# Substitutions in a nanobody against a bacterial tetratricopeptide repeat protein

The target is a bacterial tetratricopeptide repeat protein: MTPLDRHQAELLYEGAQALVRGDKERARALLLELVELNENIPEAWLWLSGAVDDPADQRVALENVLALDPDNPYAQEGLAYLDAQRS

Starting nanobody, numbered sequentially along its chain: EVQLVESGGGLVQPGRSLTLSCAASGFTSSNYFMGWYRQAPGKQRELVAAIAFELFIIADSVKGRFTISRDNAKNSIYLQMNSLRPEDTALYYCAAFRILGFAPSYWGQGTQVTVSS

Predicted starting complex, target first:
Amino acid sequence: MTPLDRHQAELLYEGAQALVRGDKERARALLLELVELNENIPEAWLWLSGAVDDPADQRVALENVLALDPDNPYAQEGLAYLDAQRS
Amino acid sequence: EVQLVESGGGLVQPGRSLTLSCAASGFTSSNYFMGWYRQAPGKQRELVAAIAFELFIIADSVKGRFTISRDNAKNSIYLQMNSLRPEDTALYYCAAFRILGFAPSYWGQGTQVTVSS
Repeated sequence: MTPLDRHQAELLYEGAQALVRGDKERARALLLELVELNENIPEAWLWLSGAVDDPADQRVALENVLALDPDNPYAQEGLAYLDAQRS
Repeated sequence: EVQLVESGGGLVQPGRSLTLSCAASGFTSSNYFMGWYRQAPGKQRELVAAIAFELFIIADSVKGRFTISRDNAKNSIYLQMNSLRPEDTALYYCAAFRILGFAPSYWGQGTQVTVSS
């Protein structure tokens, strides 16, 4: 596994921390910057799905998680939840 | 019925330690992010610590003194509070967060921690 560089790791940590503290706008900005730099981080897409409110954006983020990690249980459950809300 | 039940609070002297516990029932806690928040009188509720996947998040004000842990077999999380200070006095809440939208989905009733001479 290629490790994240220091800047990428800081974006992931700070983005996740901002989200847990309730600052969704900051979290989204940091996590969007991160996935633009390195789109191959499934954890970044998973956190981003928590930082966006539009179900279509949430679905895209979760689908990116599964593209990188097909058996990710959190993304599978998230997509199932979104599908149930359409019913 | 979904429940988060906190325990372990109390009145302690500065410098002492407490361990808070939060037992979850009615859902699989491994599918949620879990954490501890606190609210002091007249202040807004603030994050203390959280466990999300393999990421541990600790508030700067308690870094080095508080530790969060999880026991999936018991569906529980814990907050070890060392070197307690009067400013740690607050009502401590356990919370569970759904990943989508990352809004707290469930809150406990809270357990009071009072640090006073």

Every structure and binding outcome here is computed, not measured.

## 1. Phe53Leu + Leu55Met + Ile58Tyr

In the binder's CDR2, Phe53 touches target Leu46, Trp47 and Tyr74, Leu55 touches target Tyr13 and Ala16, and Ile58 grazes target Arg21. How do these substitutions alter the interaction?

The predicted interaction is enhanced, making this mutant the working design. Leu53 keeps the same partners, Tyr58 remains peripheral, and Met55 adds target Leu12. Methionine's longer reach may help, though no substitution is isolated.

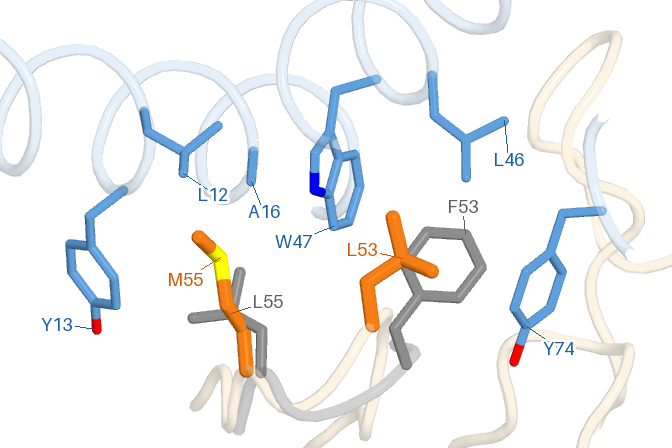
Leu55Met + Phe53Leu (old side chains gray, new orange), with target Leu12, Tyr13, Trp47 and Tyr74 in blue. Throughout, dashed lines are the polar contacts of just the one model drawn; a bond that most other predictions lack is treated as absent in the text.

## 2. Ser30Val + Asn31Tyr + Ile57Gln

Ser30's backbone hydrogen-bonds to target Tyr74, Asn31 grazes target Tyr74 and Glu77, and Ile57 touches target Gln17. Is this an upgrade or a downgrade?

A predicted downgrade. No reliable pose emerges, so contacts cannot explain it.

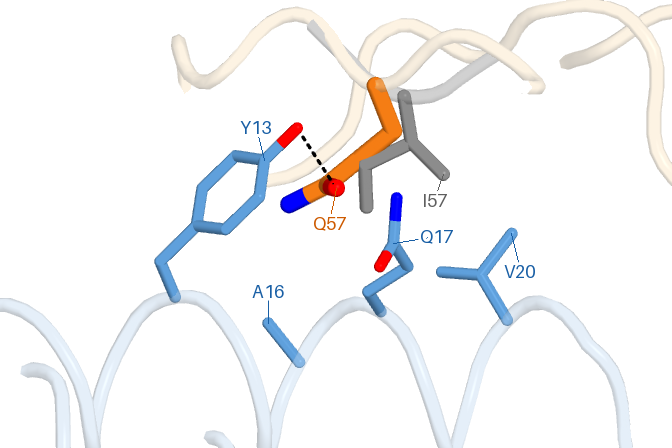
Ile57Gln with target Tyr13, Ala16, Gln17 and Val20.

## 3. Ile57Val + Leu100Asn + Ala103Gly

Ile57 touches target Gln17. In CDR3, Ala103 has no steady partner, while Leu100 fills a pocket of target Ser49, Gln58, Leu62, Gly78, Tyr81 and Leu82. Could this mutant hold tighter?

Yes, the modelled hold tightens, and all three substitutions carry forward. Val57 moves to target Val20 and Arg21. Asn100 loses target Tyr81 and Leu82 but hydrogen-bonds to Gln58, which may compensate.

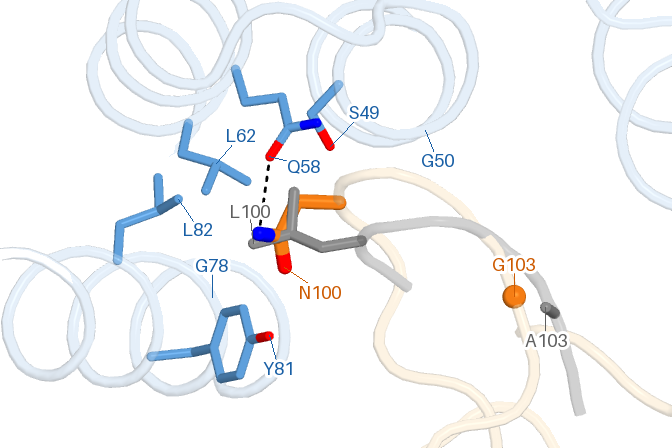
Leu100Asn + Ala103Gly with target Gln58, Tyr81 and Leu82.

## 4. Asn31Met + Tyr58Leu + Phe102Tyr

Asn31 touches target Pro73, Tyr58 makes a backbone hydrogen bond with target Arg21, and Phe102 rests against target Leu19, Val20 and Gly50. Is binding affected?

It seems so: predicted binding weakens greatly, leaving no dependable pose. Tyr102's hydroxyl may suit that nonpolar patch poorly, but the cause is unresolved.

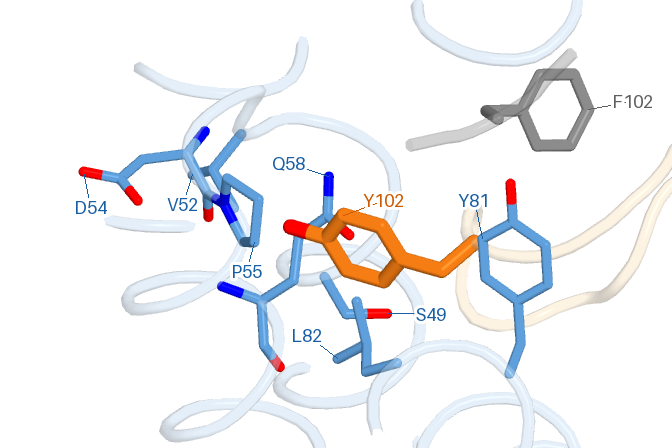
Phe102Tyr laid onto the earlier pose, with target Ser49, Gln58 and Tyr81.

## 5. Val57Ile + Asn100Leu + Phe102Gly

Val57 touches target Val20 and Arg21, Asn100 hydrogen-bonds to target Gln58, and Phe102 covers target Leu19, Val20 and Gly50. Would replacing them compromise the hold?

Unlikely; the computed hold tightens, giving a new working design. The pose shifts: Ile57 meets target Tyr13, Ala16 and Gln17, Leu100 regains target Tyr81 and Leu82, and framework Tyr37 hydrogen-bonds to target Val20's backbone. Removing Phe102's ring may allow this reseating.

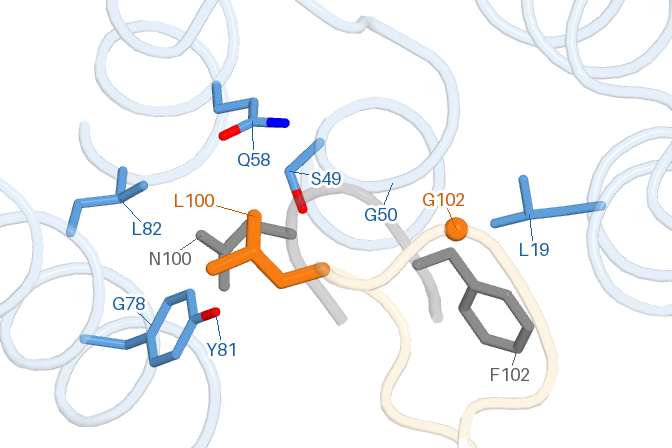
Asn100Leu + Phe102Gly with target Leu19, Tyr81 and Leu82.

## 6. Phe56Gln + Ile99Leu + Leu100Asn

Phe56 brushes target Tyr13, Ile99 touches target Leu46 and Trp47, and Leu100 fills its pocket. How does the interaction change?

The predicted interaction is greatly diminished. Leu99 keeps its partners and adds target Tyr74, but Asn100 only skims the pocket. Unlike in mutant 3, it lacks the hydrogen bond to target Gln58, so its lost packing may go uncompensated.

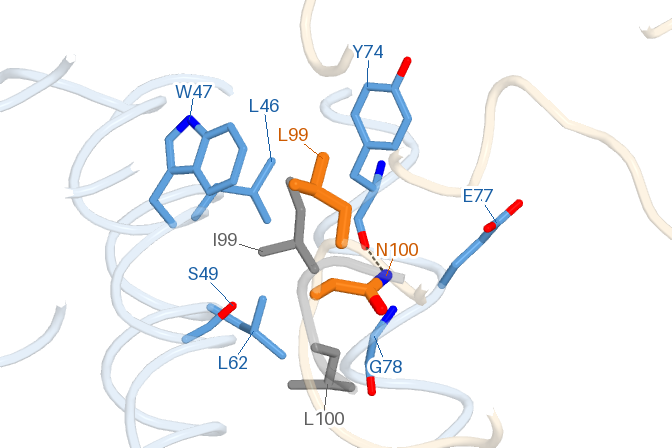
Leu100Asn + Ile99Leu with target Leu46, Trp47 and Leu62.

## 7. Phe33Tyr + Leu100Lys

CDR1's Phe33 touches target Tyr74, and Leu100 nestles beside target Leu62 and Leu82. Upgrade or downgrade?

A large predicted downgrade, without a trustworthy pose. Burying lysine's charge among leucines could be costly, though Tyr33 may contribute.

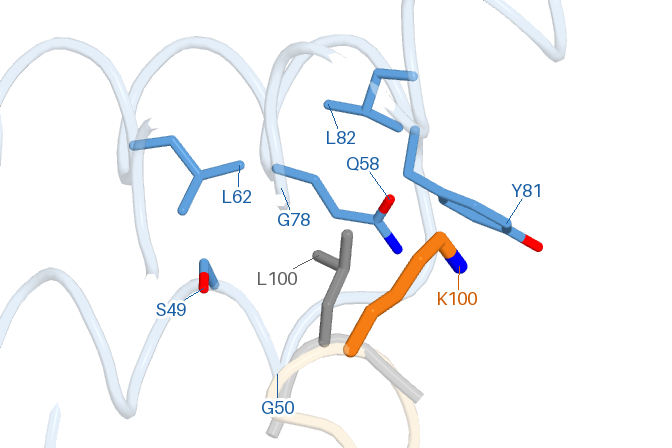
Leu100Lys with target Leu62, Tyr81 and Leu82.

## 8. Tyr58Ala + Gly102Ala

Tyr58 makes backbone hydrogen bonds with target Tyr13 and Gln17, while Gly102 grazes target Leu19, Lys24 and Gly50. Could alanines tighten the hold?

No, the modelled hold is much looser. Ala58's backbone bonding switches to target Arg21, Ala102 has no steady partner, and Leu100 loses target Leu62. Either substitution may unsettle the fit.

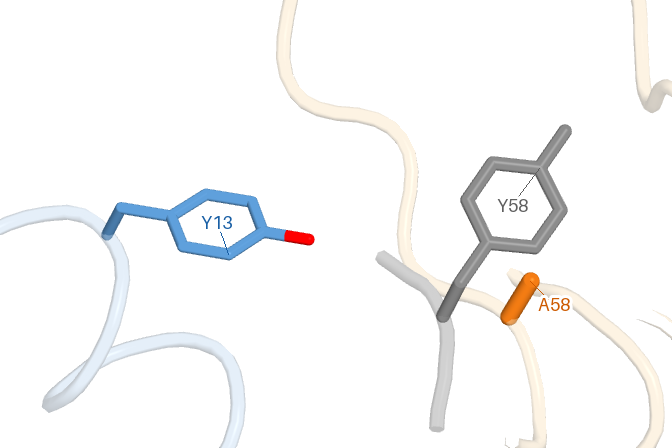
Tyr58Ala with target Tyr13.

## 9. Leu53Ile + Ile57Asn + Tyr58His

Leu53 touches target Leu46, Trp47 and Tyr74, while Ile57 and Tyr58 engage the target helix bearing Tyr13 and Gln17. Do these substitutions affect binding?

Apparently: computed binding weakens sharply, and the pose is uncertain. Altered branching at 53 or polarity at 57 could spoil nonpolar packing.

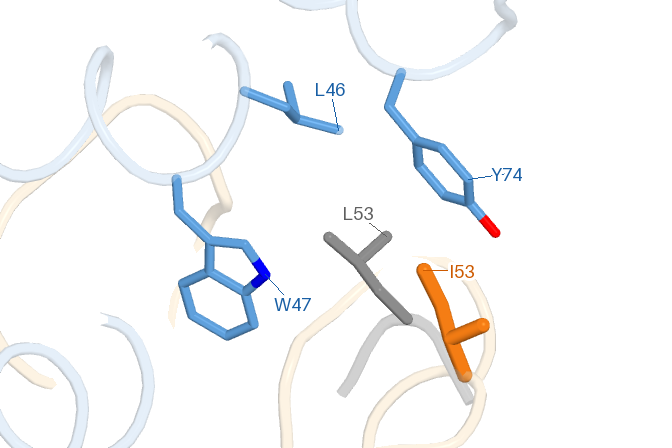
Leu53Ile laid onto the earlier pose, with target Leu46, Trp47 and Tyr74.

## 10. Phe97Tyr + Ile99Thr

In CDR3, Phe97 rests against target Val20, and Ile99 against target Leu46 and Trp47. Would this mutant compromise the hold?

Yes, severely, by prediction. Tyr97 only brushes target Val20, and Thr99 moves to target Tyr81. Both introduce hydroxyls where nonpolar surfaces probably fit better.

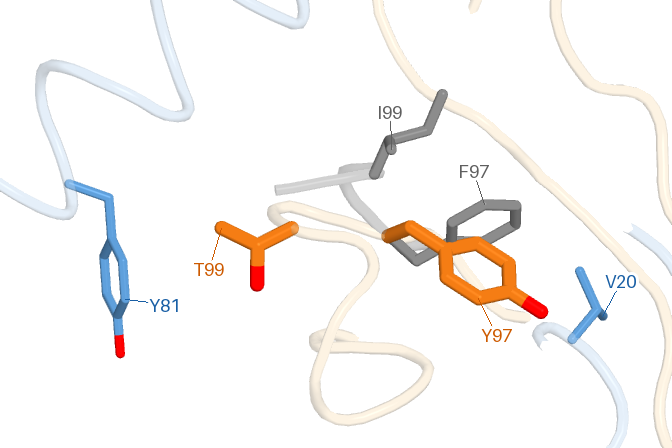
Ile99Thr + Phe97Tyr, the old binder laid onto the new pose, with target Val20 and Tyr81.

## 11. Asn31Leu + Met55Val + Leu100Met

Asn31 hydrogen-bonds to target Glu77, Met55 touches target Leu12, Tyr13 and Ala16, and Leu100 fills its pocket. What happens to the interaction?

The modelled interaction is greatly diminished. Leu31 loses the hydrogen bond, the shorter Val55 trades its partners for target Trp47, and Met100 misses target Ser49 and Leu62. Any of these losses could matter.

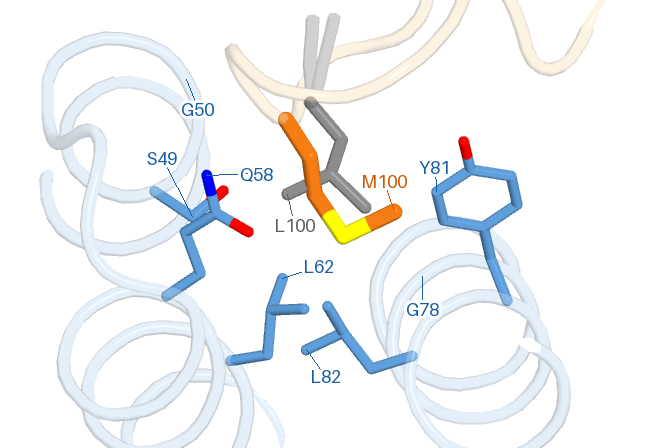
Leu100Met with target Ser49, Leu62 and Tyr81.

## 12. Asn31Leu

Asn31 touches target Tyr74 and hydrogen-bonds to target Glu77. Is this substitution alone an upgrade or a downgrade?

A predicted downgrade. Leu31 lies against target Pro73 and Tyr74, but its side chain cannot hydrogen-bond. That loss plausibly outweighs a new salt bridge between binder Arg98 and target Glu77.

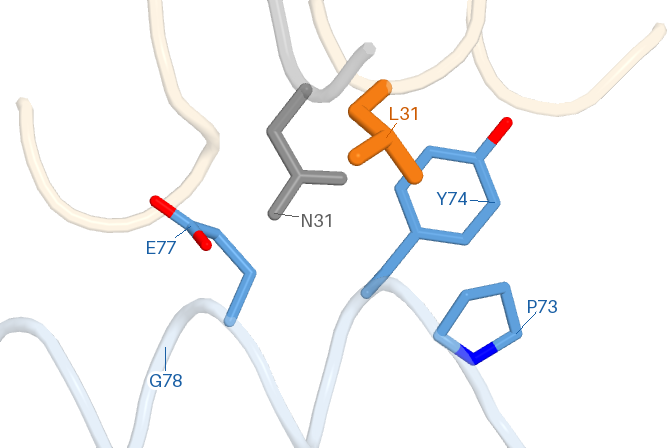
Asn31Leu with target Pro73, Tyr74 and Glu77.

## 13. Leu53Glu + Leu100Thr + Gly103Trp

Leu53 touches target Leu46, Trp47 and Tyr74, Leu100 fills its pocket, and Gly103 grazes target Leu19. Could this mutant grip tighter?

No, the expected grip is looser. Glu53 keeps only target Tyr74, Thr100 keeps only target Gln58 and Leu82, and Trp103 adds no partner. Lost hydrophobic packing is a likely cause.

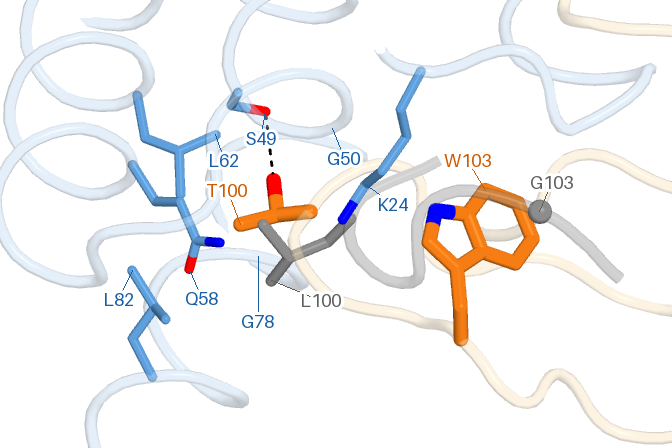
Leu100Thr + Gly103Trp with target Lys24, Gln58 and Leu82.

## 14. Ile99Leu + Pro104Glu

In CDR3, Ile99 touches target Leu46 and Trp47, and Pro104 brushes target Val20. Does binding change?

It seems to: predicted binding improves, and both substitutions are kept. Leu99 adds target Gly50, Glu104 has no steady partner, and framework Asp60 gains a hydrogen bond to target Gln17. Leucine's shape or the removal of a rigid proline may help the loop settle.

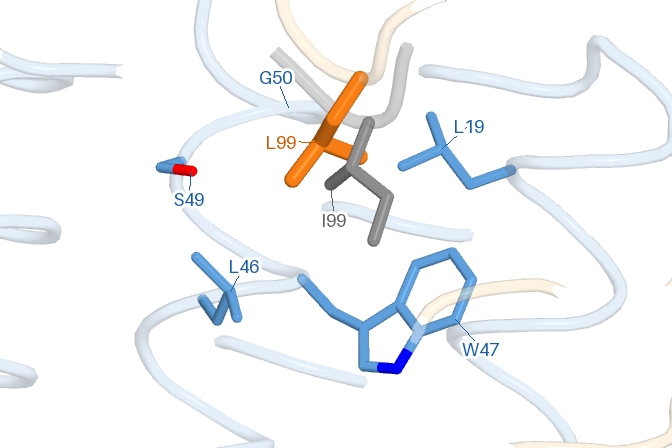
Ile99Leu with target Leu46, Trp47 and Gly50.

## 15. Ser29Val + Phe56Pro + Arg98Lys

Ser29 has no steady partner, Phe56 grazes target Tyr13, and Arg98 forms a salt bridge with target Glu77. Would the hold suffer?

Yes, the computed hold suffers greatly. Lys98 keeps the bridge, but the pose shifts and framework Leu47 loses target Val20 and Arg21. Proline may distort CDR2.

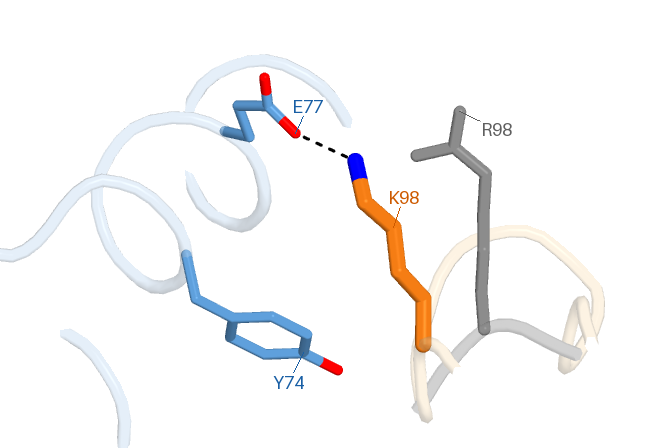
Arg98Lys with target Tyr74 and Glu77.

## 16. Ser30Arg + Ala50Leu + Leu99Tyr

Ser30 grazes target Tyr74, Ala50 grazes target Val20, and Leu99 touches target Leu46, Trp47 and Gly50. How is the interaction altered?

The predicted interaction is greatly diminished, and no convincing pose remains. All three side chains grow, so crowding is possible.

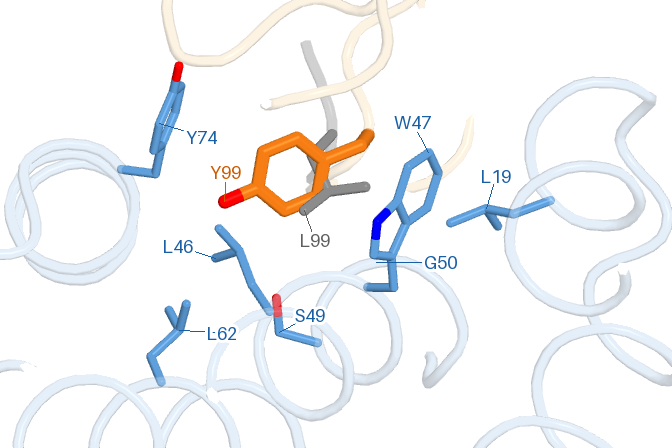
Leu99Tyr with target Leu46, Trp47 and Gly50.

## 17. Glu54Gly + Phe56Pro

Glu54 has no steady partner, and Phe56 brushes target Tyr13. Upgrade or downgrade?

A large modelled downgrade. Both new residues only skim the target, but Met55 between them loses target Tyr13 and Ala16. Glycine and proline have unusual backbone preferences and probably reshape CDR2.

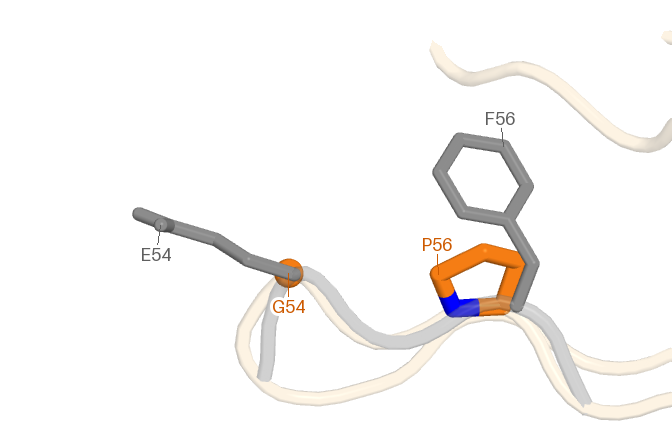
Phe56Pro + Glu54Gly, with no target residue close enough to draw.

## 18. Phe33Asp

Phe33 rests against target Trp47. Could aspartate give a tighter hold?

Yes, the predicted hold tightens, and the substitution is kept. Asp33 has no steady partner, so its own contacts offer no explanation. The effect may be indirect: Glu54 gains target Tyr74, Leu99 trades target Leu46 and Gly50 for Leu19, and Leu100 trades target Gln58 for Leu46.

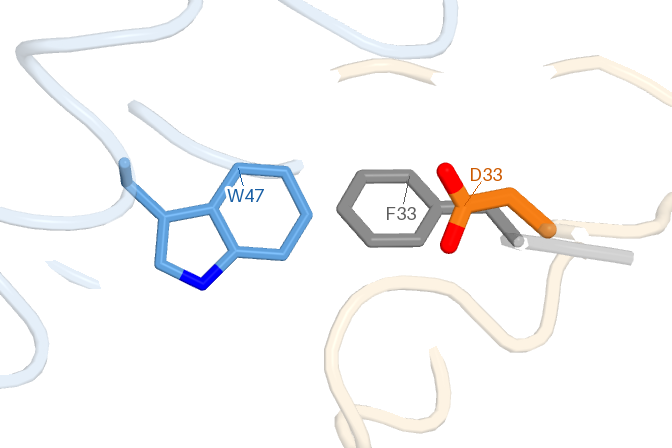
Phe33Asp with target Trp47.

## What this target wants

Mutant 18 is the best design, predicted to bind far better than the start. It carries Phe33Asp + Phe53Leu + Leu55Met + Ile58Tyr + Ile99Leu + Phe102Gly + Ala103Gly + Pro104Glu.

Final sequence: EVQLVESGGGLVQPGRSLTLSCAASGFTSSNYDMGWYRQAPGKQRELVAAIALEMFIYADSVKGRFTISRDNAKNSIYLQMNSLRPEDTALYYCAAFRLLGGGESYWGQGTQVTVSS

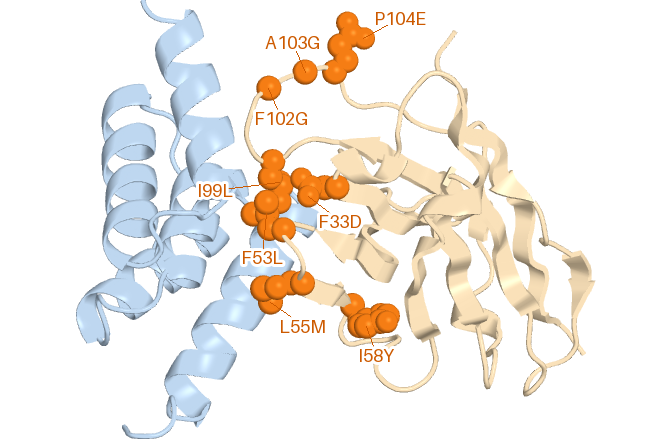
The final complex, target pale blue and binder pale orange, with side chains that differ from the start as orange spheres.

The predictions favor nonpolar, nonaromatic side chains on the target's helices. Binder Leu53, Met55, Ile57 and Leu99 surround target Trp47, with Met55 and Ile57 also reaching target Ala16. Leu100 lies against target Leu46, Ser49 and Tyr74.

Around this core they favor polar links: Arg98 to target Glu77, Glu54 to target Tyr74, Asp60 to target Gln17, Tyr37 to target Val20's backbone, and backbone hydrogen bonds between Tyr58 and target Tyr13 and Gln17. Single substitutions favor asparagine over leucine at binder position 31, and aspartate over phenylalanine at 33.

Less certainly, because the evidence comes from combined substitutions, the predictions favor glycine at binder position 102 and disfavor charge at 53 or 100, threonine or tyrosine at 99, and proline at 56.